Mutational analysis of a minibinder against an ArsR family regulator

The starting design was a 77-residue minibinder that laid the face of a four-stranded sheet against its target, an ArsR family transcriptional regulator from Pseudomonadota. Every structure and every change in binding described here came from computation, and none was measured.

Target sequence: MSIERIIQEEARLTILKELMKQPNKALTSEAVRRFLLDFLLIDKPREWVEAQFQYLADLAAVDVIPAGTVKIARLTERGELHLSGHVSIAGVQRPGRV

Starting design: SNITADEFRARVREIQRTVPPAQRADAVRRLPQRFGLRSVENPGSFFIDVGDYRVHVIVSDEGEIQVVQRRKPPGAQ

Here is the predicted structure of the unmutated complex.
């Protein structure tokens, strides 16, 4: 697995985790970009983050909502099931035990 | 440990330079323990905190290494 693929899969899991923490299960692409930079040291442009949103949406793990110049991702039930280990979503890092 | 983030990165770069690709993942994953550092481990990557810095190390199956460091934001975990 290449470095870029490792980064993508780690970022995708992190996106689901951070969405789950929100009261409304949603975050903007800019908020996600800042979190990935500040806490995972993944320094990627917002367009790269929005590409991860689209990947997750194509696999029904999130819904994507346009919001002016950014996008919003909202966690779906299938995305929650990946976090709990009940489904395995391809291209997303497996959640840890528990 | 008294190791700095820059010194830790230098050790990772030494492994990248001197260790055959197939053995690099094991070699870099052992570095935190050698310096008494706690690591948070993920598939293909790990994090450590060294002083005020967080260091992220990614190792591909082919032995490519990416290492970055960043000063932690106030109140970081």
């Amino acid at each position: 697995m290449s470095i870029e693929r490792i980064i993508q899969e780690e970022a995708r899991l992190t996106i689901l985790k951070e969405l789950m923490k929100q009261p409304n299960k949603a975050l903007t692409s800019e908020a996600v970009r800042r979190f990935l930079l500040d806490f995972l040291l993944i320094d990627k442009p917002r367009e790269w983050v929005e590409a991860q949103f689209q990947y997750l949406a194509d696999l029904a793990a999130v819904d994507v909502i346009p919001a002016g110049t950014v996008k919003i991702a909202r966690l779906t039930e299938r995305g929650e099931l990946h976090l709990s280990g009940h489904v395995s979503i391809a291209g997303v890092q497996r959640p840890g035990r528990v | 440990s008294n190791i700095t983030a820059d010194e830790f990165r230098a050790r990772v770069r030494e492994i990248q330079r001197t260790v055959p690709p197939a053995q690099r993942a094991d070699a870099v994953r052992r570095l935190p323990q050698r310096f008494g550092l706690r690591s948070v481990e993920n598939p293909g990557s790990f994090f450590i905190d060294v002083g005020d810095y967080r260091v992220h190390v990614i190792v591909s199956d082919e032995g490519e290494i990416q290492v970055v460091q960043r000063r932690k934001p106030p109140g970081a975990q």

The sheet covered two stretches of the target. At the target's N-terminus and first helix, binder Asp61 held the backbone of Met1, binder Ile58 lay against Ile3, Ile6 and Ile7, and binder Asn42, Ser45 and His56 hydrogen bonded to Glu10. The second, largely hydrophobic stretch, target Leu37 to Leu41, met binder Phe47, Arg54, His56, Val68, Arg70 and Pro73. Each candidate was built on, and compared with, the best design so far, termed the baseline.

Against the baseline, mutating glutamine 66 to tryptophan in the fourth strand likely lost heavily on binding. The glutamine had rested against target Ile3, whereas the candidate could not be placed reliably on the target. The indole may have been a poor fit despite its hydrophobic neighbor.

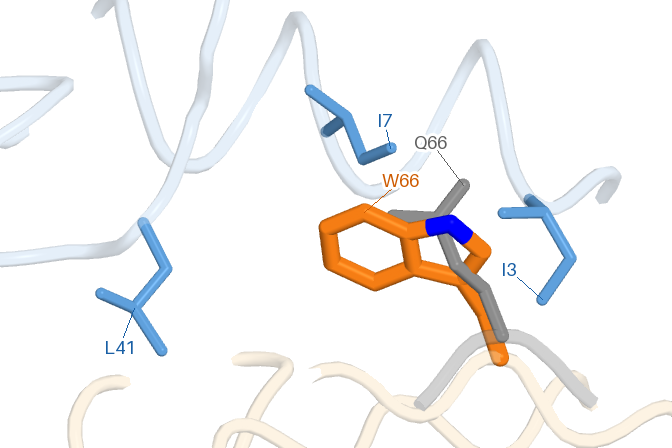
Glutamine 66 to tryptophan, with the old side chain in gray, the new one in orange and target Ile3, Ile7 and Leu41 in blue. Throughout, dashed lines are the polar contacts of just the one model drawn; the discussion ignores those that don't recur across predictions.

Modeled next was asparagine 42 to leucine, in the first strand, and it appeared to impair binding severely. Asn42 had hydrogen bonded to target Glu10, and with leucine no dependable bound arrangement emerged. The two residues are similar in size, which suggested that polarity mattered here.

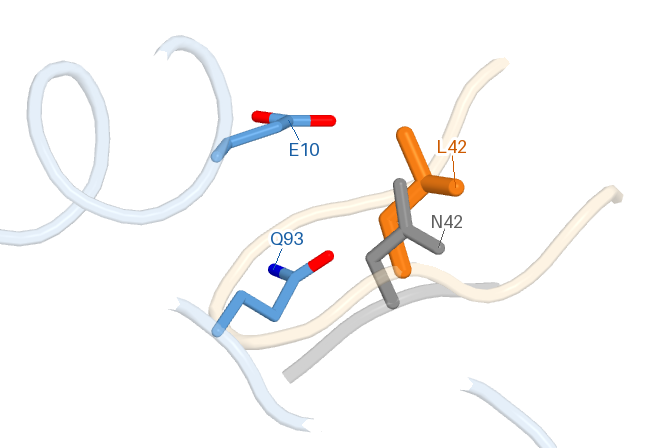
Asparagine 42 to leucine, overlaid on the baseline pose beside target Glu10 and Gln93.

For histidine 56 to tyrosine, in the third strand, the prediction was much worse binding. The histidine had linked both target stretches, hydrogen bonding to Glu10 and the Leu40 backbone while touching Leu41. The candidate's placement was uncertain, perhaps because the longer phenol could not reproduce that bridge.

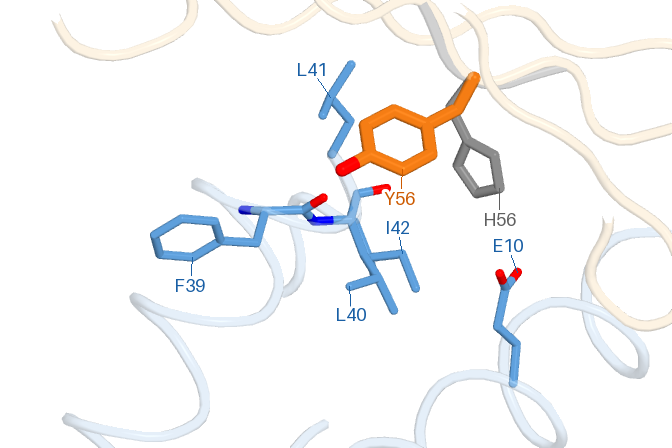
Histidine 56 to tyrosine, overlaid on the baseline pose among target Glu10, Leu40 and Leu41.

For asparagine 42 to arginine, proline 43 to glycine and glutamine 69 to leucine together, the computed verdict on binding was strongly unfavorable. The original residues had met target Glu10, Gln93 and, marginally, Leu41, respectively. No trustworthy complex was obtained, and the loss could not be assigned to one mutation.

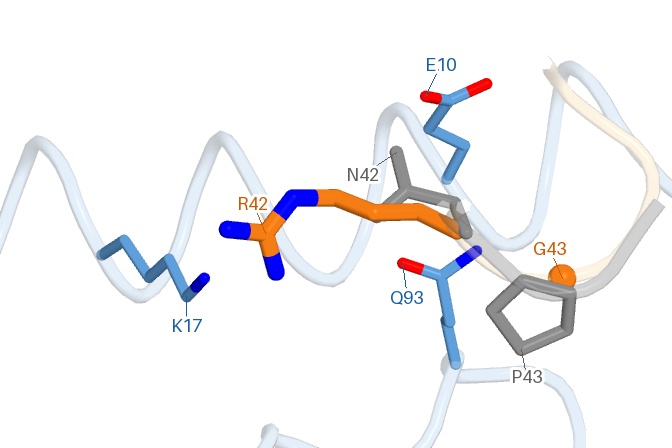
Asparagine 42 to arginine and proline 43 to glycine, overlaid on the baseline pose near target Glu10, Lys17 and Gln93.

Relative to the baseline, glutamine 66 to isoleucine likely lost by a wide margin. The contact with target Ile3 again gave way to an ill-defined complex. Two hydrophobic residues of different sizes had now fared alike, hinting that this position preferred a flexible, polar side chain.

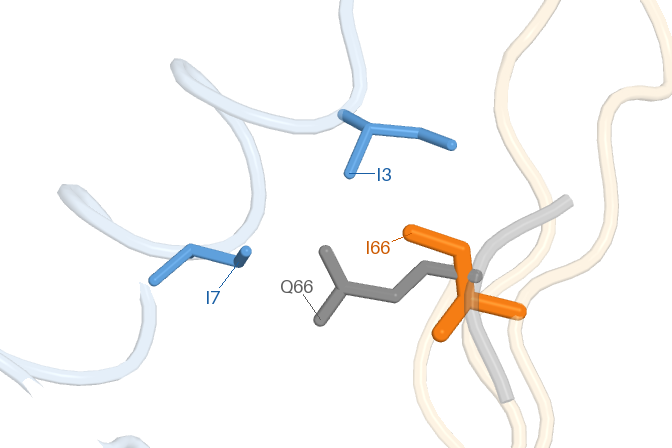
Glutamine 66 to isoleucine, with target Ile3 and Ile7.

When isoleucine 65 to valine was modeled, it appeared to weaken binding. Either residue only grazed target Ile3 from the fourth strand, but binder Ser60 lost target Ser2, and binder Asp61 lost its packing and main-chain hydrogen bond with target Met1. Removing a little bulk may have shifted the adjoining loop.

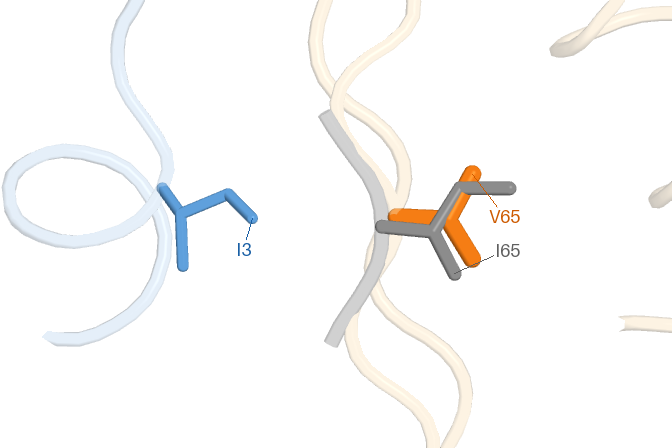
Isoleucine 65 to valine, near target Ile3.

Phenylalanine 47 to leucine, in the second strand, likely gave better binding. Leucine sat against target Leu40 as the ring had, while binder Asn42 lost its hydrogen bond to target Glu10 and binder Pro43 its contact with target Gln93. These contacts did not explain the gain, though the smaller side chain may have fitted more easily. This candidate became the baseline.

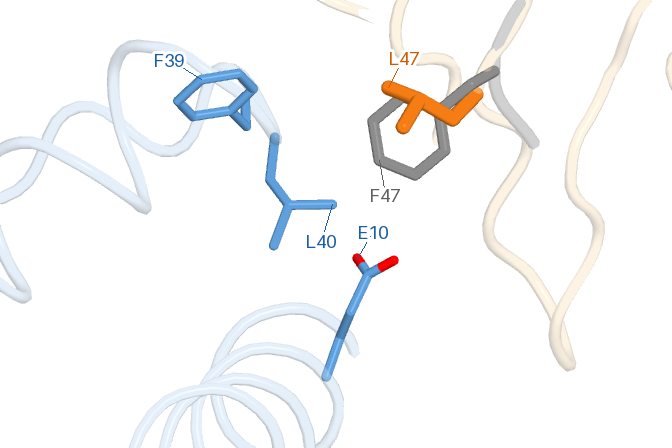
Phenylalanine 47 to leucine, with target Glu10, Phe39 and Leu40.

With glycine 44 to phenylalanine, aspartate 61 to leucine and proline 73 to lysine, all in loops, the predicted effect on binding was unfavorable. Phe44 reached target Met1 and Ile6, and Lys73 formed a salt bridge with target Asp38 but gave up Phe39. Leu61 made no lasting contact and Ser60 left target Ser2, although binder Glu62 picked up the Met1 backbone. The disturbed hold on the target's N-terminus plausibly outweighed the additions, but the mutations were not separated.

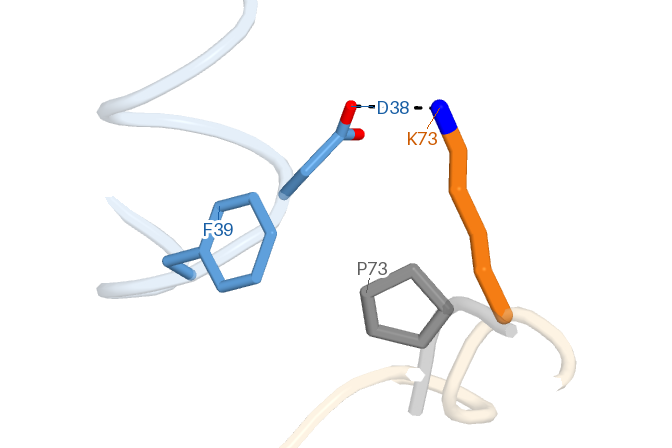
Proline 73 to lysine, beside target Asp38 and Phe39.

Set against the baseline, the combination of leucine 47 to valine, arginine 54 to lysine and serine 60 to threonine likely lost a great deal of binding. Val47 no longer reached target Leu40, and Lys54 kept target Leu41 but lacked the arginine's hydrogen bond to the Phe39 backbone. Thr60 exchanged target Ser2 for Ile3 and Ile6, and binder Asp61 came away from Met1. Chemically conservative changes had together cost contacts on both target stretches.

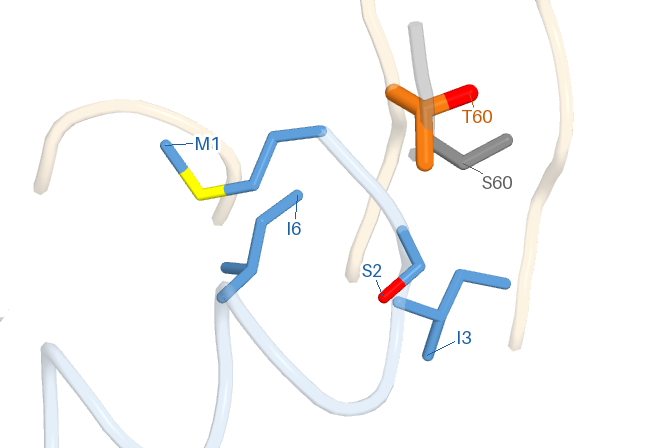
Serine 60 to threonine, with target Met1, Ser2, Ile3 and Ile6.

The next model carried tyrosine 53 to glutamate, in the third strand, which appeared to enhance binding. Neither residue touched the target consistently, so the contacts offered no explanation, and any effect through charge or sheet conformation remained conjecture. Glu53 joined Leu47 in the baseline.

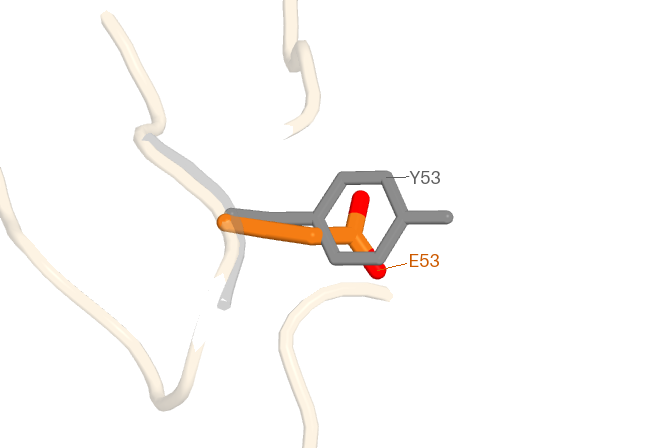
Tyrosine 53 to glutamate, with no target residue near enough to be drawn.

For aspartate 61 to tyrosine, the expectation was worse binding. Tyrosine preserved the main-chain hydrogen bond and the packing with target Met1, but not the aspartate's additional hydrogen bond to that residue's backbone. A short carboxylate thus seemed better suited to the end of the target chain, where a free amino group would also attract it.

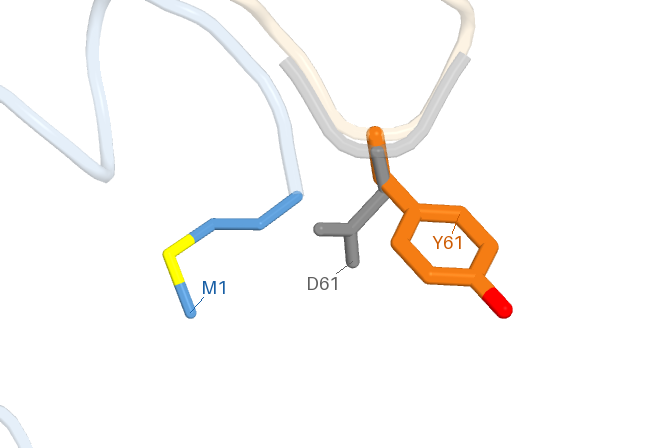
Aspartate 61 to tyrosine, at target Met1.

On asparagine 42 to methionine, the computed verdict was very unfavorable. In this baseline Asn42 leaned on target Gln93 and hydrogen bonded to it, whereas the candidate had no well-defined binding mode. Like leucine, methionine was probably too nonpolar for these surroundings.

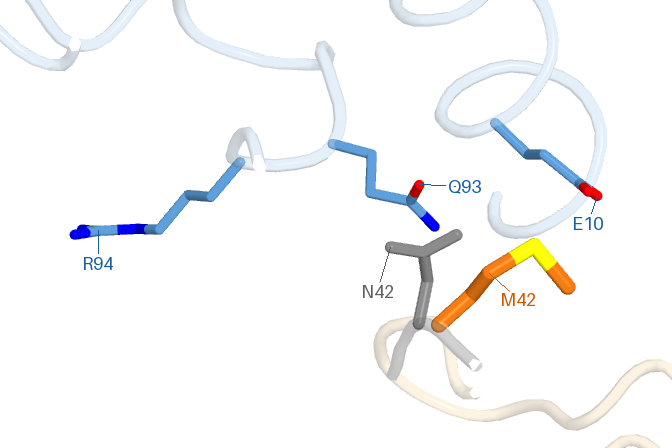
Asparagine 42 to methionine, near target Glu10, Gln93 and Arg94.

Compared with the baseline, a candidate combining glutamine 16 to alanine, histidine 56 to lysine and alanine 76 to methionine likely won on binding. Lys56 replaced the hydrogen bond to target Glu10 with a salt bridge, retained the bond to the Leu40 backbone, and lay along Leu40 and Leu41 where histidine had touched Leu41 and Ile42. Met76, in the binder's tail, settled on target Phe39, which alanine had scarcely reached, and binder Asn42 regained its bond to Glu10. Position 16, in the first helix, stayed out of the interface. Lysine's charged tip and aliphatic stem suited an acid flanked by leucines, but no mutation was tested alone. All three were carried forward.

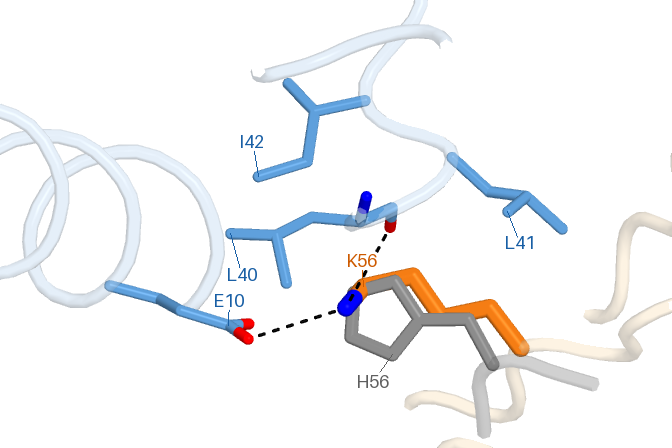
Histidine 56 to lysine, with target Glu10, Leu40, Leu41 and Ile42.

Lysine 56 to glutamine was then modeled, and it appeared to impair binding greatly. Lysine had tied target Glu10 to Leu40 and Leu41, and without it the binder's position could not be established. Taken with the tyrosine result, this suggested a need for a hydrogen bond donor able to carry positive charge, as lysine and histidine can.

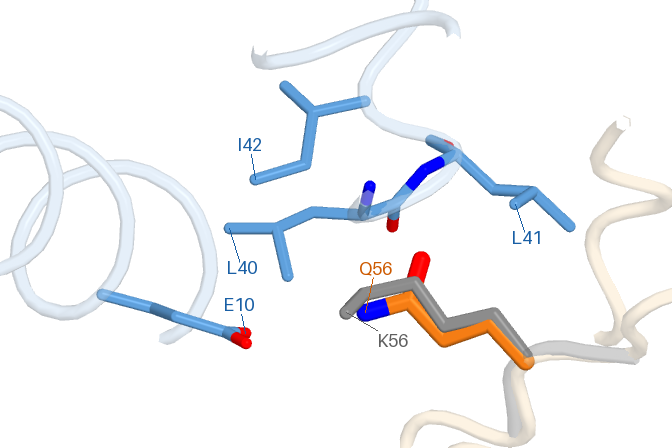
Lysine 56 to glutamine, overlaid on the baseline pose among target Glu10, Leu40, Leu41 and Ile42.

Asparagine 42 to proline, arginine 54 to phenylalanine and methionine 76 to asparagine together likely gave far worse binding. Pro42 touched target Glu10 without hydrogen bonding, and binder Ser45 lost its own bond to that residue. Phe54 kept target Leu41 but could not bond to the Phe39 backbone, while Asn76 fell out of contact. Any of these losses, or the strain of a proline in a strand, could have contributed.

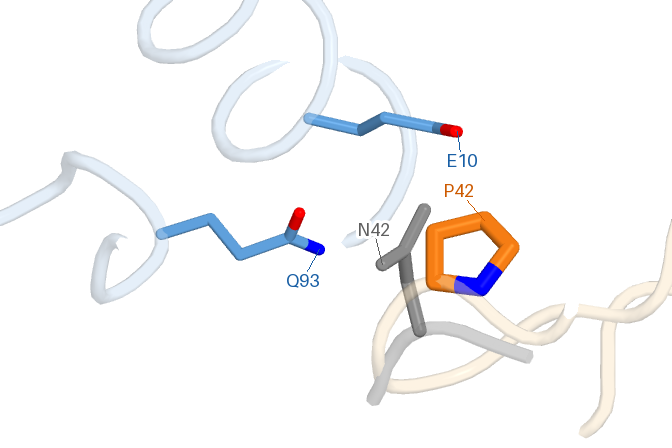
Asparagine 42 to proline, with target Glu10 and Gln93.

For asparagine 42 to threonine, the predicted verdict on binding was about neutral, and the baseline was retained. Threonine stayed against target Gln93 but made no hydrogen bond to Glu10. That bond therefore seemed dispensable, provided that the residue remained small and polar.

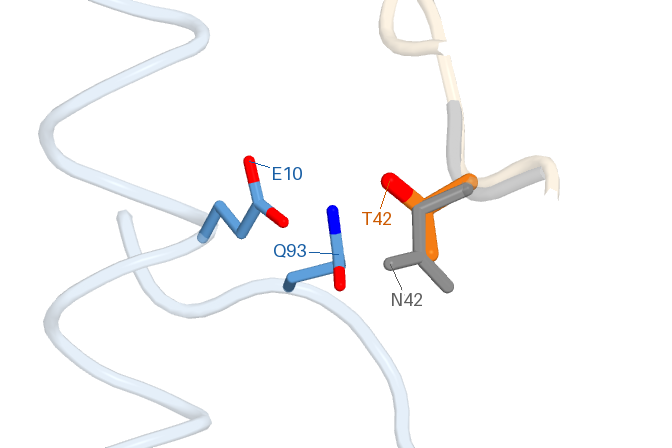
Asparagine 42 to threonine, beside target Glu10 and Gln93.

The best design overall carried five mutations: glutamine 16 to alanine, phenylalanine 47 to leucine, tyrosine 53 to glutamate, histidine 56 to lysine and alanine 76 to methionine. It was predicted to bind far better than the starting design, and its interface was modeled with confidence.

Final design: SNITADEFRARVREIARTVPPAQRADAVRRLPQRFGLRSVENPGSFLIDVGDERVKVIVSDEGEIQVVQRRKPPGMQ

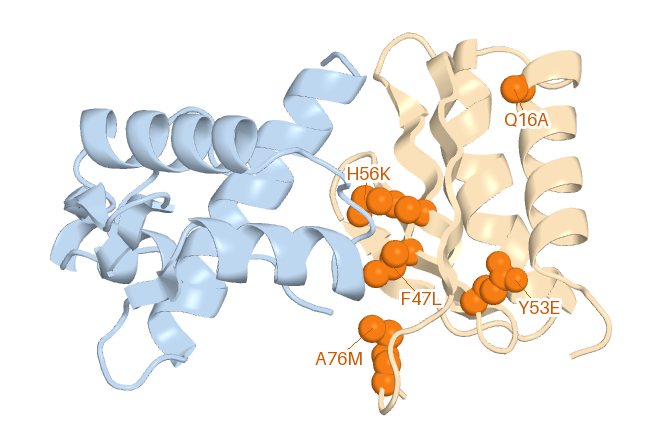
The final complex, with the target in pale blue, the binder in pale orange and the side chains that differ from the start as orange spheres.

Overall, the predictions favored a binder that met target Glu10 with polar groups and covered the hydrophobic residues around it. Binder position 56 was central, with lysine in the best design, supported by Ser45 and a small polar residue, asparagine or threonine, at position 42. The hydrophobic cover came from binder Ile58 on the target's first helix, Leu47 on Leu40, Val68 on Leu41 and Met76 on Phe39. At the edges, the favored designs kept binder Asp61 on target Met1, Arg54 on the Phe39 backbone and Arg70 paired with Asp38, although Ser45, Ile58, Val68 and Arg70 were never varied. Outside the interface, glutamate was preferred to tyrosine at binder position 53.

The predictions disfavored hydrophobic replacements at binder positions 42 and 66, tyrosine or glutamine at position 56, and changes that loosened the hold of the Asp61 loop on the target's N-terminus, even when new contacts formed elsewhere.